Client: The target is bacterial 2,4-dihydroxyhept-2-ene-1,7-dioic acid aldolase: MTETQTLRAVAHVPTAHASKYLQQLCKHFAHKIPATFDEAQGSLAFSLGDCRLTARGGTLELAVSSPDAAALAQLEDVVARHLVRFAFREELAIDWQAA

The starting nanobody, numbered sequentially along its chain, is: EVQLVESGGGLVQPGGSLRLSCAASGFRFRWYPMSWVRQAPGKGLEWIGRIYIRGTPLYNPSLKSLVTISRDNSKNTLYLQMNSLRAEDTATYYCAREEASIFYSPYSGLENIDYWGQGTTVTVSS

The two are predicted to dock like this:
Amino acid sequence: MTETQTLRAVAHVPTAHASKYLQQLCKHFAHKIPATFDEAQGSLAFSLGDCRLTARGGTLELAVSSPDAAALAQLEDVVARHLVRFAFREELAIDWQAA
Amino acid sequence: EVQLVESGGGLVQPGGSLRLSCAASGFRFRWYPMSWVRQAPGKGLEWIGRIYIRGTPLYNPSLKSLVTISRDNSKNTLYLQMNSLRAEDTATYYCAREEASIFYSPYSGLENIDYWGQGTTVTVSS
Repeated sequence: MTETQTLRAVAHVPTAHASKYLQQLCKHFAHKIPATFDEAQGSLAFSLGDCRLTARGGTLELAVSSPDAAALAQLEDVVARHLVRFAFREELAIDWQAA
Repeated sequence: EVQLVESGGGLVQPGGSLRLSCAASGFRFRWYPMSWVRQAPGKGLEWIGRIYIRGTPLYNPSLKSLVTISRDNSKNTLYLQMNSLRAEDTATYYCAREEASIFYSPYSGLENIDYWGQGTTVTVSS
């Protein structure tokens, strides 16, 4: 009877290397979870929820969703931790906003 | 070298309050989820809760009304606020660093821990 509400968060990460990081993240997870990607867009289907990536100009857009608030927060942390590790030569700003 | 150093423990009366601190060094604190765990004398480990990178906490449901976890990234410090303390809250309290994992549920807290502090002892007694 009660509909499950999907929770969403978005981060816009300024970087000159958006496509590189998008592809690195997707390649990292591709043999663990369903993943599709190219140089501009990516989709990762975690058990925690979904992550969509868009590389656009000087920005990497990250969009995560989950029906569960704890799983959403954990997915945010998974994505952020891996991006920061990949971006070892720069300081990324990753600020999640509810969407 | 990763270091987690807890402080603020001690003797407190029942009904009292206490704030524990955990000073972190040797890693980029800002980018890790962090947790608190306790162990009462002669008992097993009890995961208290986690604070995510963005600062949102998740608590063990049995302790949710008793504790508040916060972090200050500018000071590399994790906090545990405890209120309305009871004798059964007597324990050694540990600061812990968690890895962000896709393999464990959010409430599988102990399984996510990769580094532990030495602990600070809280005694709740008249």

Consultant: Every structure and outcome discussed here is a computed prediction, and none reflects a measured affinity.

Client: The first change is W31Y. In CDR1, the binder's Trp31 rests against target Val84 and Ile94, with a backbone hydrogen bond to Arg81. What happens?

Consultant: It is predicted to destabilize the complex greatly. No reliable binding arrangement emerges, perhaps because tyrosine covers this hydrophobic patch less fully than tryptophan.

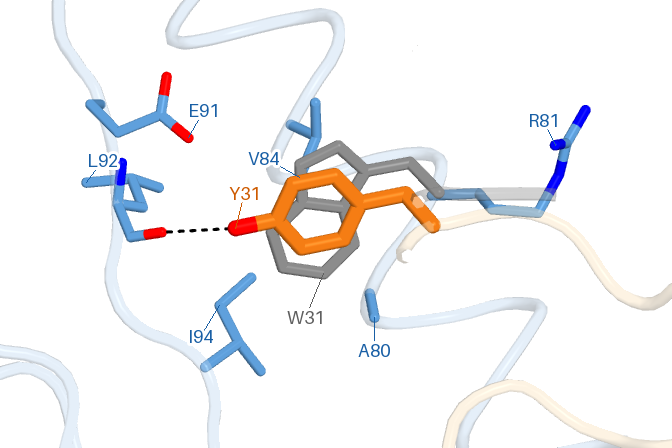
W31Y near target Arg81, Val84 and Ile94, with the old side chain gray, the new one orange and target residues blue. Here and below, any dashes link polar atoms that lie close in one sampled model; only those that persist from model to model count as bonds in the text.

Client: What about P106Y? This CDR3 proline touches target Ala70 and Gln74.

Consultant: Strong destabilization is predicted, and the nanobody's placement becomes uncertain. Tyrosine may be too bulky, or the loop may need proline's rigidity.

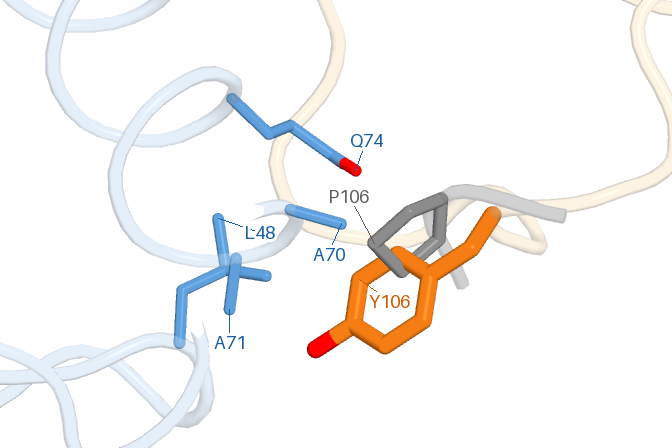
P106Y beside target Ala70 and Gln74.

Client: And Y52F? In CDR2, Tyr52 lies against target Ala73, Gln74 and Asp77 and hydrogen-bonds to Ala70's backbone.

Consultant: This is predicted to stabilize the complex, so the design becomes the parent sequence. Phe52 loses the hydrogen bond but keeps the packing. In CDR3, Ile102 gains a backbone hydrogen bond to target Ser47, and Phe103 replaces Tyr104 in bonding to target Gln74. Tyr104 meets target Leu48, while Pro106 leaves target Ala70. The ring seems to matter more than the hydroxyl, and the CDR3 adjustments may contribute.

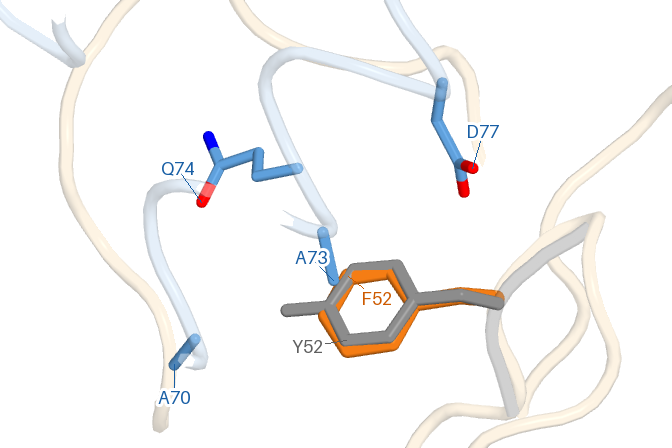
Y52F among target Ala70, Ala73, Gln74 and Asp77.

Client: How does P33K fare? The binder's Pro33 only grazes target Asp77.

Consultant: The complex is predicted to be far less stable, with no trustworthy pose. So faint a contact hardly explains that; proline may instead support CDR1's shape.

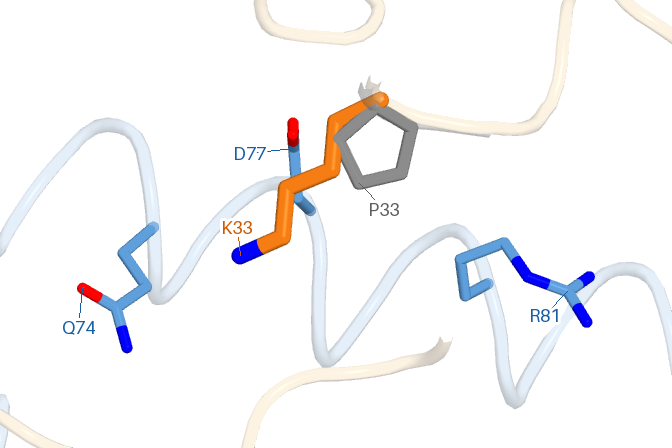
P33K overlaid on the parent's pose, near target Gln74, Asp77 and Arg81.

Client: What does F52R do, replacing the ring against target Ala73, Gln74 and Asp77?

Consultant: It is predicted to destabilize the complex severely, leaving the new contacts uncertain. Despite the acidic Asp77 nearby, a flexible, charged chain probably cannot replace a ring lying against the helix.

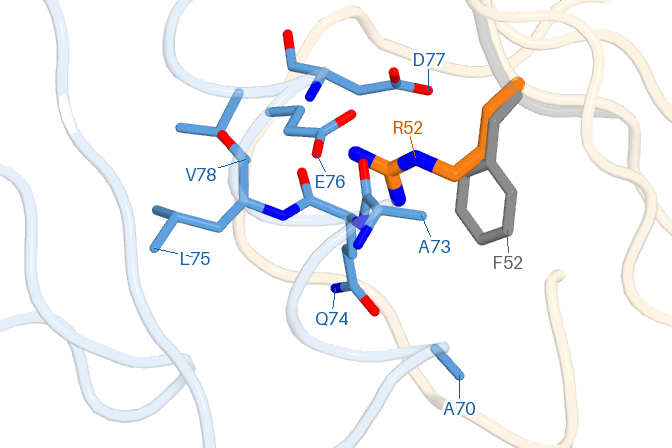
F52R overlaid on the parent's pose, near target Ala73, Gln74 and Asp77.

Client: Next is Y104N. In CDR3, Tyr104 touches target Leu48, Asp68 and Ala71 and hydrogen-bonds to Asp68.

Consultant: Predicted stability is essentially unchanged, and the parent sequence stays. Asn104 takes over Phe103's backbone hydrogen bond to target Gln74, and Pro106 settles against target Ala70 and Ala71. These adjustments may offset the missing ring.

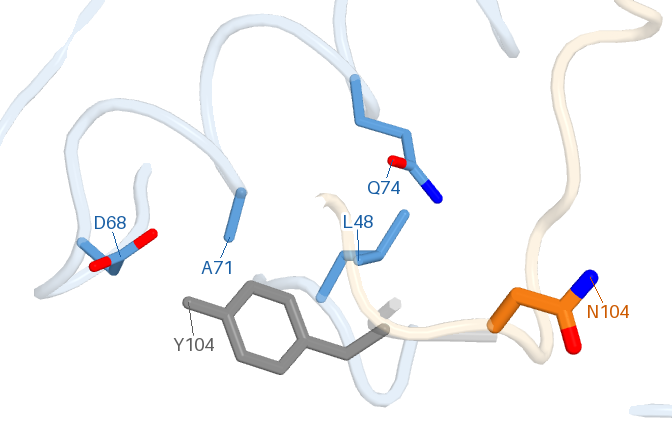
Y104N with target Leu48, Asp68, Ala71 and Gln74.

Client: And F52N, at the ring that covers target Ala73, Gln74 and Asp77?

Consultant: The prediction is a much less stable complex, without a dependable pose. Small, polar asparagine presumably lacks the packing surface that phenylalanine and tyrosine share.

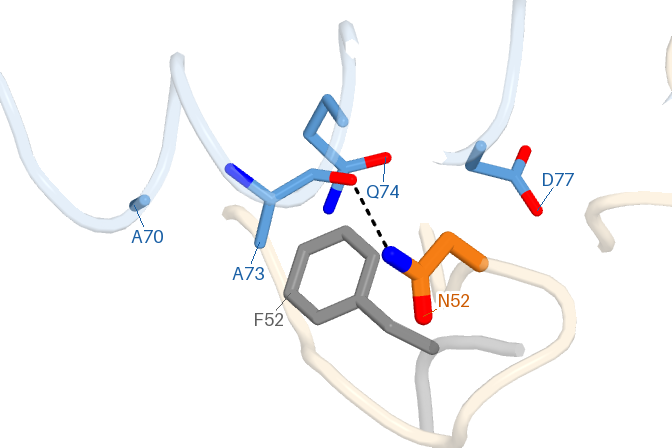
F52N facing target Ala73, Gln74 and Asp77.

Client: In CDR2, Arg54 forms a salt bridge with target Glu76. What follows from R54T?

Consultant: That change is predicted to destabilize the complex sharply. The nanobody cannot be placed reliably, plausibly because threonine has neither the charge nor the reach to pair with the glutamate.

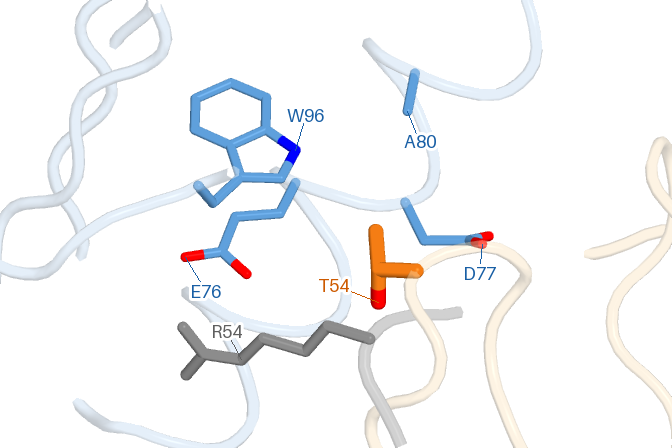
R54T near target Glu76 and Trp96.

Client: What about W31L? In the parent sequence, Trp31 covers target Ala80, Val84 and Ile94, with a backbone hydrogen bond to Arg81.

Consultant: A large loss of stability is predicted, and no convincing arrangement appears. Leucine is hydrophobic too, so the patch seems to need tryptophan's size and flat shape as well.

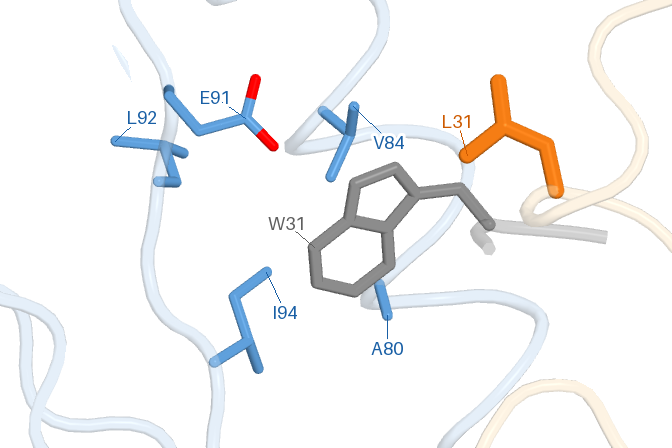
W31L beside target Ala80, Val84 and Ile94.

Client: And I53T? Ile53 in CDR2 leans on target Asp77 and Arg81, and its backbone hydrogen-bonds to Asp77.

Consultant: It is predicted to destabilize the complex greatly, and the pose is unresolved. Threonine retains the branching but is smaller and more polar, which suggests that isoleucine's nonpolar packing matters.

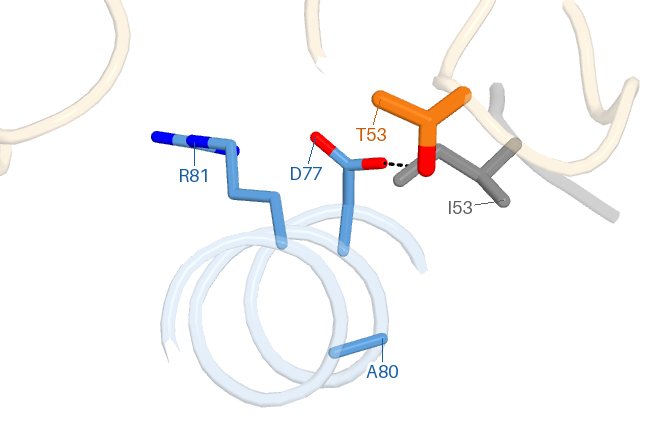
I53T with target Asp77, Ala80 and Arg81.

Client: In CDR3, Ala100 sits against target Asp77 and Val78. How does A100W do?

Consultant: The complex is predicted to be strongly destabilized. Trp100 keeps those contacts, reaches target Gln74 and hydrogen-bonds to Asp77. Among other shifts, however, Trp31 loses its bond to target Arg81 and Tyr104 leaves target Leu48. The large ring probably adds local contacts at the expense of the overall fit.

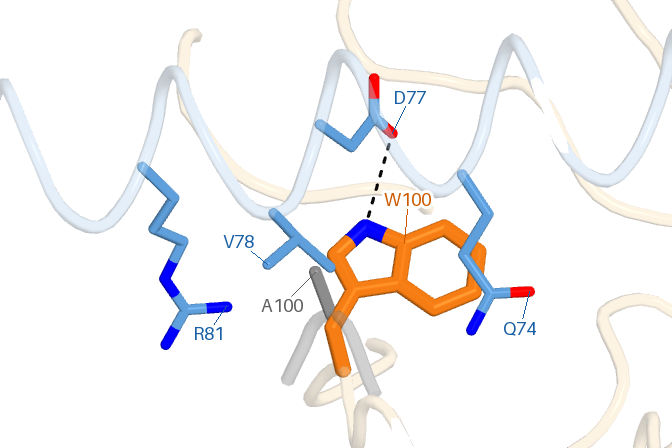
A100W among target Gln74, Asp77, Val78 and Arg81.

Client: What about S101N? The binder's Ser101 bonds through its backbone to target Gln74.

Consultant: This is predicted to destabilize the complex. That bond survives, but Phe103 loses its bond to target Gln74, and Tyr104 its packing with target Leu48 and bond to Asp68. Y104N tolerates similar losses, so the contacts leave the cause unclear.

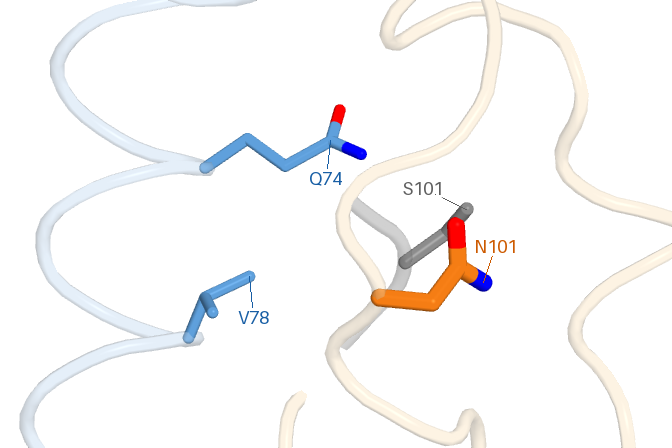
S101N near target Gln74 and Val78.

Client: And A100S, at the alanine touching target Asp77 and Val78?

Consultant: Destabilization is predicted, though less than with tryptophan. Ser100 keeps the packing, while neighbouring CDR3 contacts shift much as with S101N. Together, the changes at position 100 suggest a snug site suited to a small, nonpolar side chain.

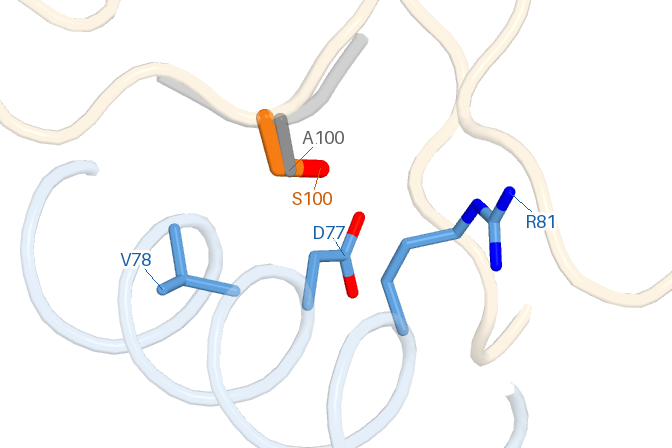
A100S beside target Asp77 and Val78.

Client: In CDR1, Tyr32 lies against target Arg81 and hydrogen-bonds to it. What does Y32W do?

Consultant: It is predicted to stabilize the complex, and this design becomes the parent sequence. Trp32 still lies against Arg81, although its hydrogen bond and that of binder Trp31 to this arginine disappear. The broader ring may more than compensate through packing or cation–π attraction.

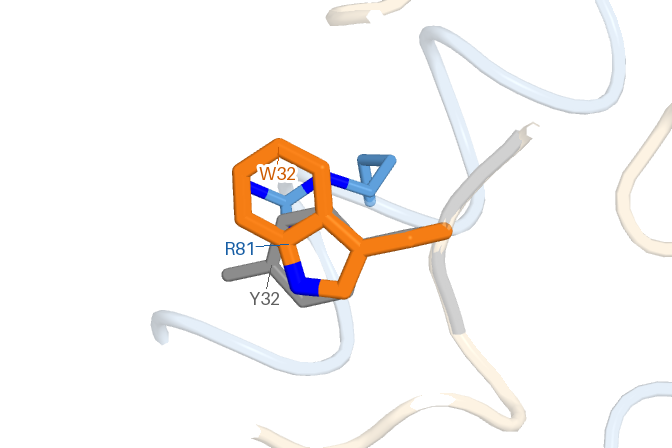
Y32W next to target Arg81.

Client: How about I53R, where isoleucine touches target Asp77 and Arg81 and makes a backbone bond to Asp77?

Consultant: Severe destabilization is predicted, with no credible placement. Arginine may crowd the site or repel target Arg81. Like threonine, it also gives up a compact hydrophobic side chain.

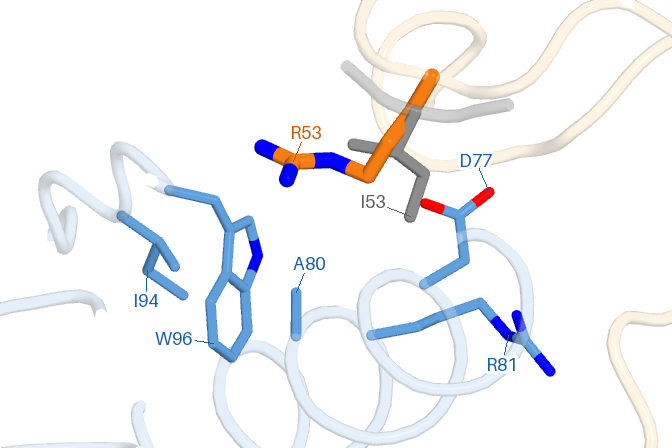
I53R near target Asp77, Ala80 and Arg81.

Client: And W31R, with Trp31 resting on target Ala80, Val84 and Ile94?

Consultant: The complex is predicted to become far less stable, and its geometry is uncertain. A charge probably suits this hydrophobic patch poorly, and arginine, like tyrosine and leucine, lacks tryptophan's broad double ring.

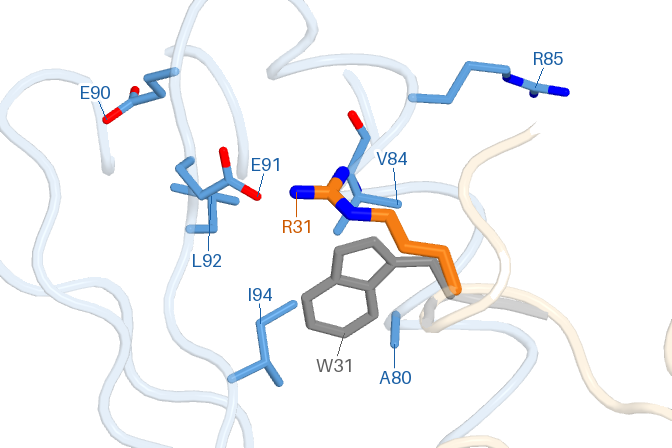
W31R overlaid on the parent's pose, near target Ala80, Val84 and Ile94.

Client: Which design is best overall?

Consultant: The one carrying Y52F and Y32W. Its interface is confidently modelled, and its complex is predicted to be far more stable than the starting one: EVQLVESGGGLVQPGGSLRLSCAASGFRFRWWPMSWVRQAPGKGLEWIGRIFIRGTPLYNPSLKSLVTISRDNSKNTLYLQMNSLRAEDTATYYCAREEASIFYSPYSGLENIDYWGQGTTVTVSS

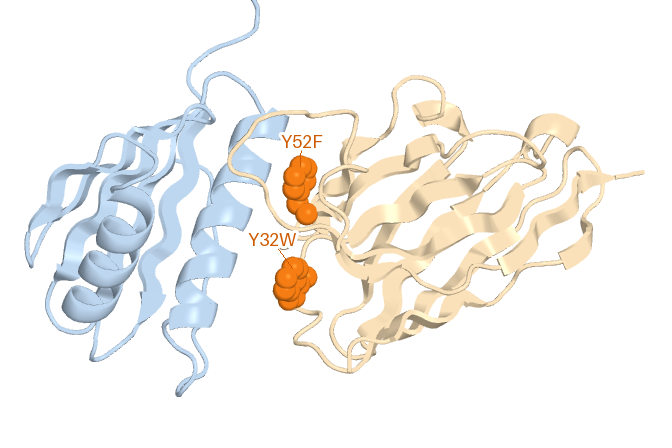
The whole final complex, with the target pale blue, the binder pale orange, and binder Trp32 and Phe52 as orange spheres.

Client: So what does this target want from a binder?

Consultant: The predictions favor close packing along the target's helical surface from Ala70 to Val84. On the binder, that means tryptophan at 31 over target Ala80, Val84 and Ile94, tryptophan at 32 against target Arg81, and phenylalanine at 52 over target Ala73, Gln74 and Asp77. They also favor hydrophobic isoleucine at 53, and arginine at 54 to pair with target Glu76.

In CDR3, they favor small residues, alanine at 100 and serine at 101, in a loop whose backbone hydrogen-bonds to target Gln74 and Ser47. Position 104 accepts asparagine as well as tyrosine. The final model also has salt bridges from binder Arg28 and Glu99 to target Glu91 and Arg81, respectively, though no change tests them.

The predictions argue against smaller or charged replacements at 31, 52 and 53, losing Arg54, adding bulk at 100, and swapping the prolines at 33 and 106 for large side chains. Here, a good fit appears to count for more than an extra hydrogen bond.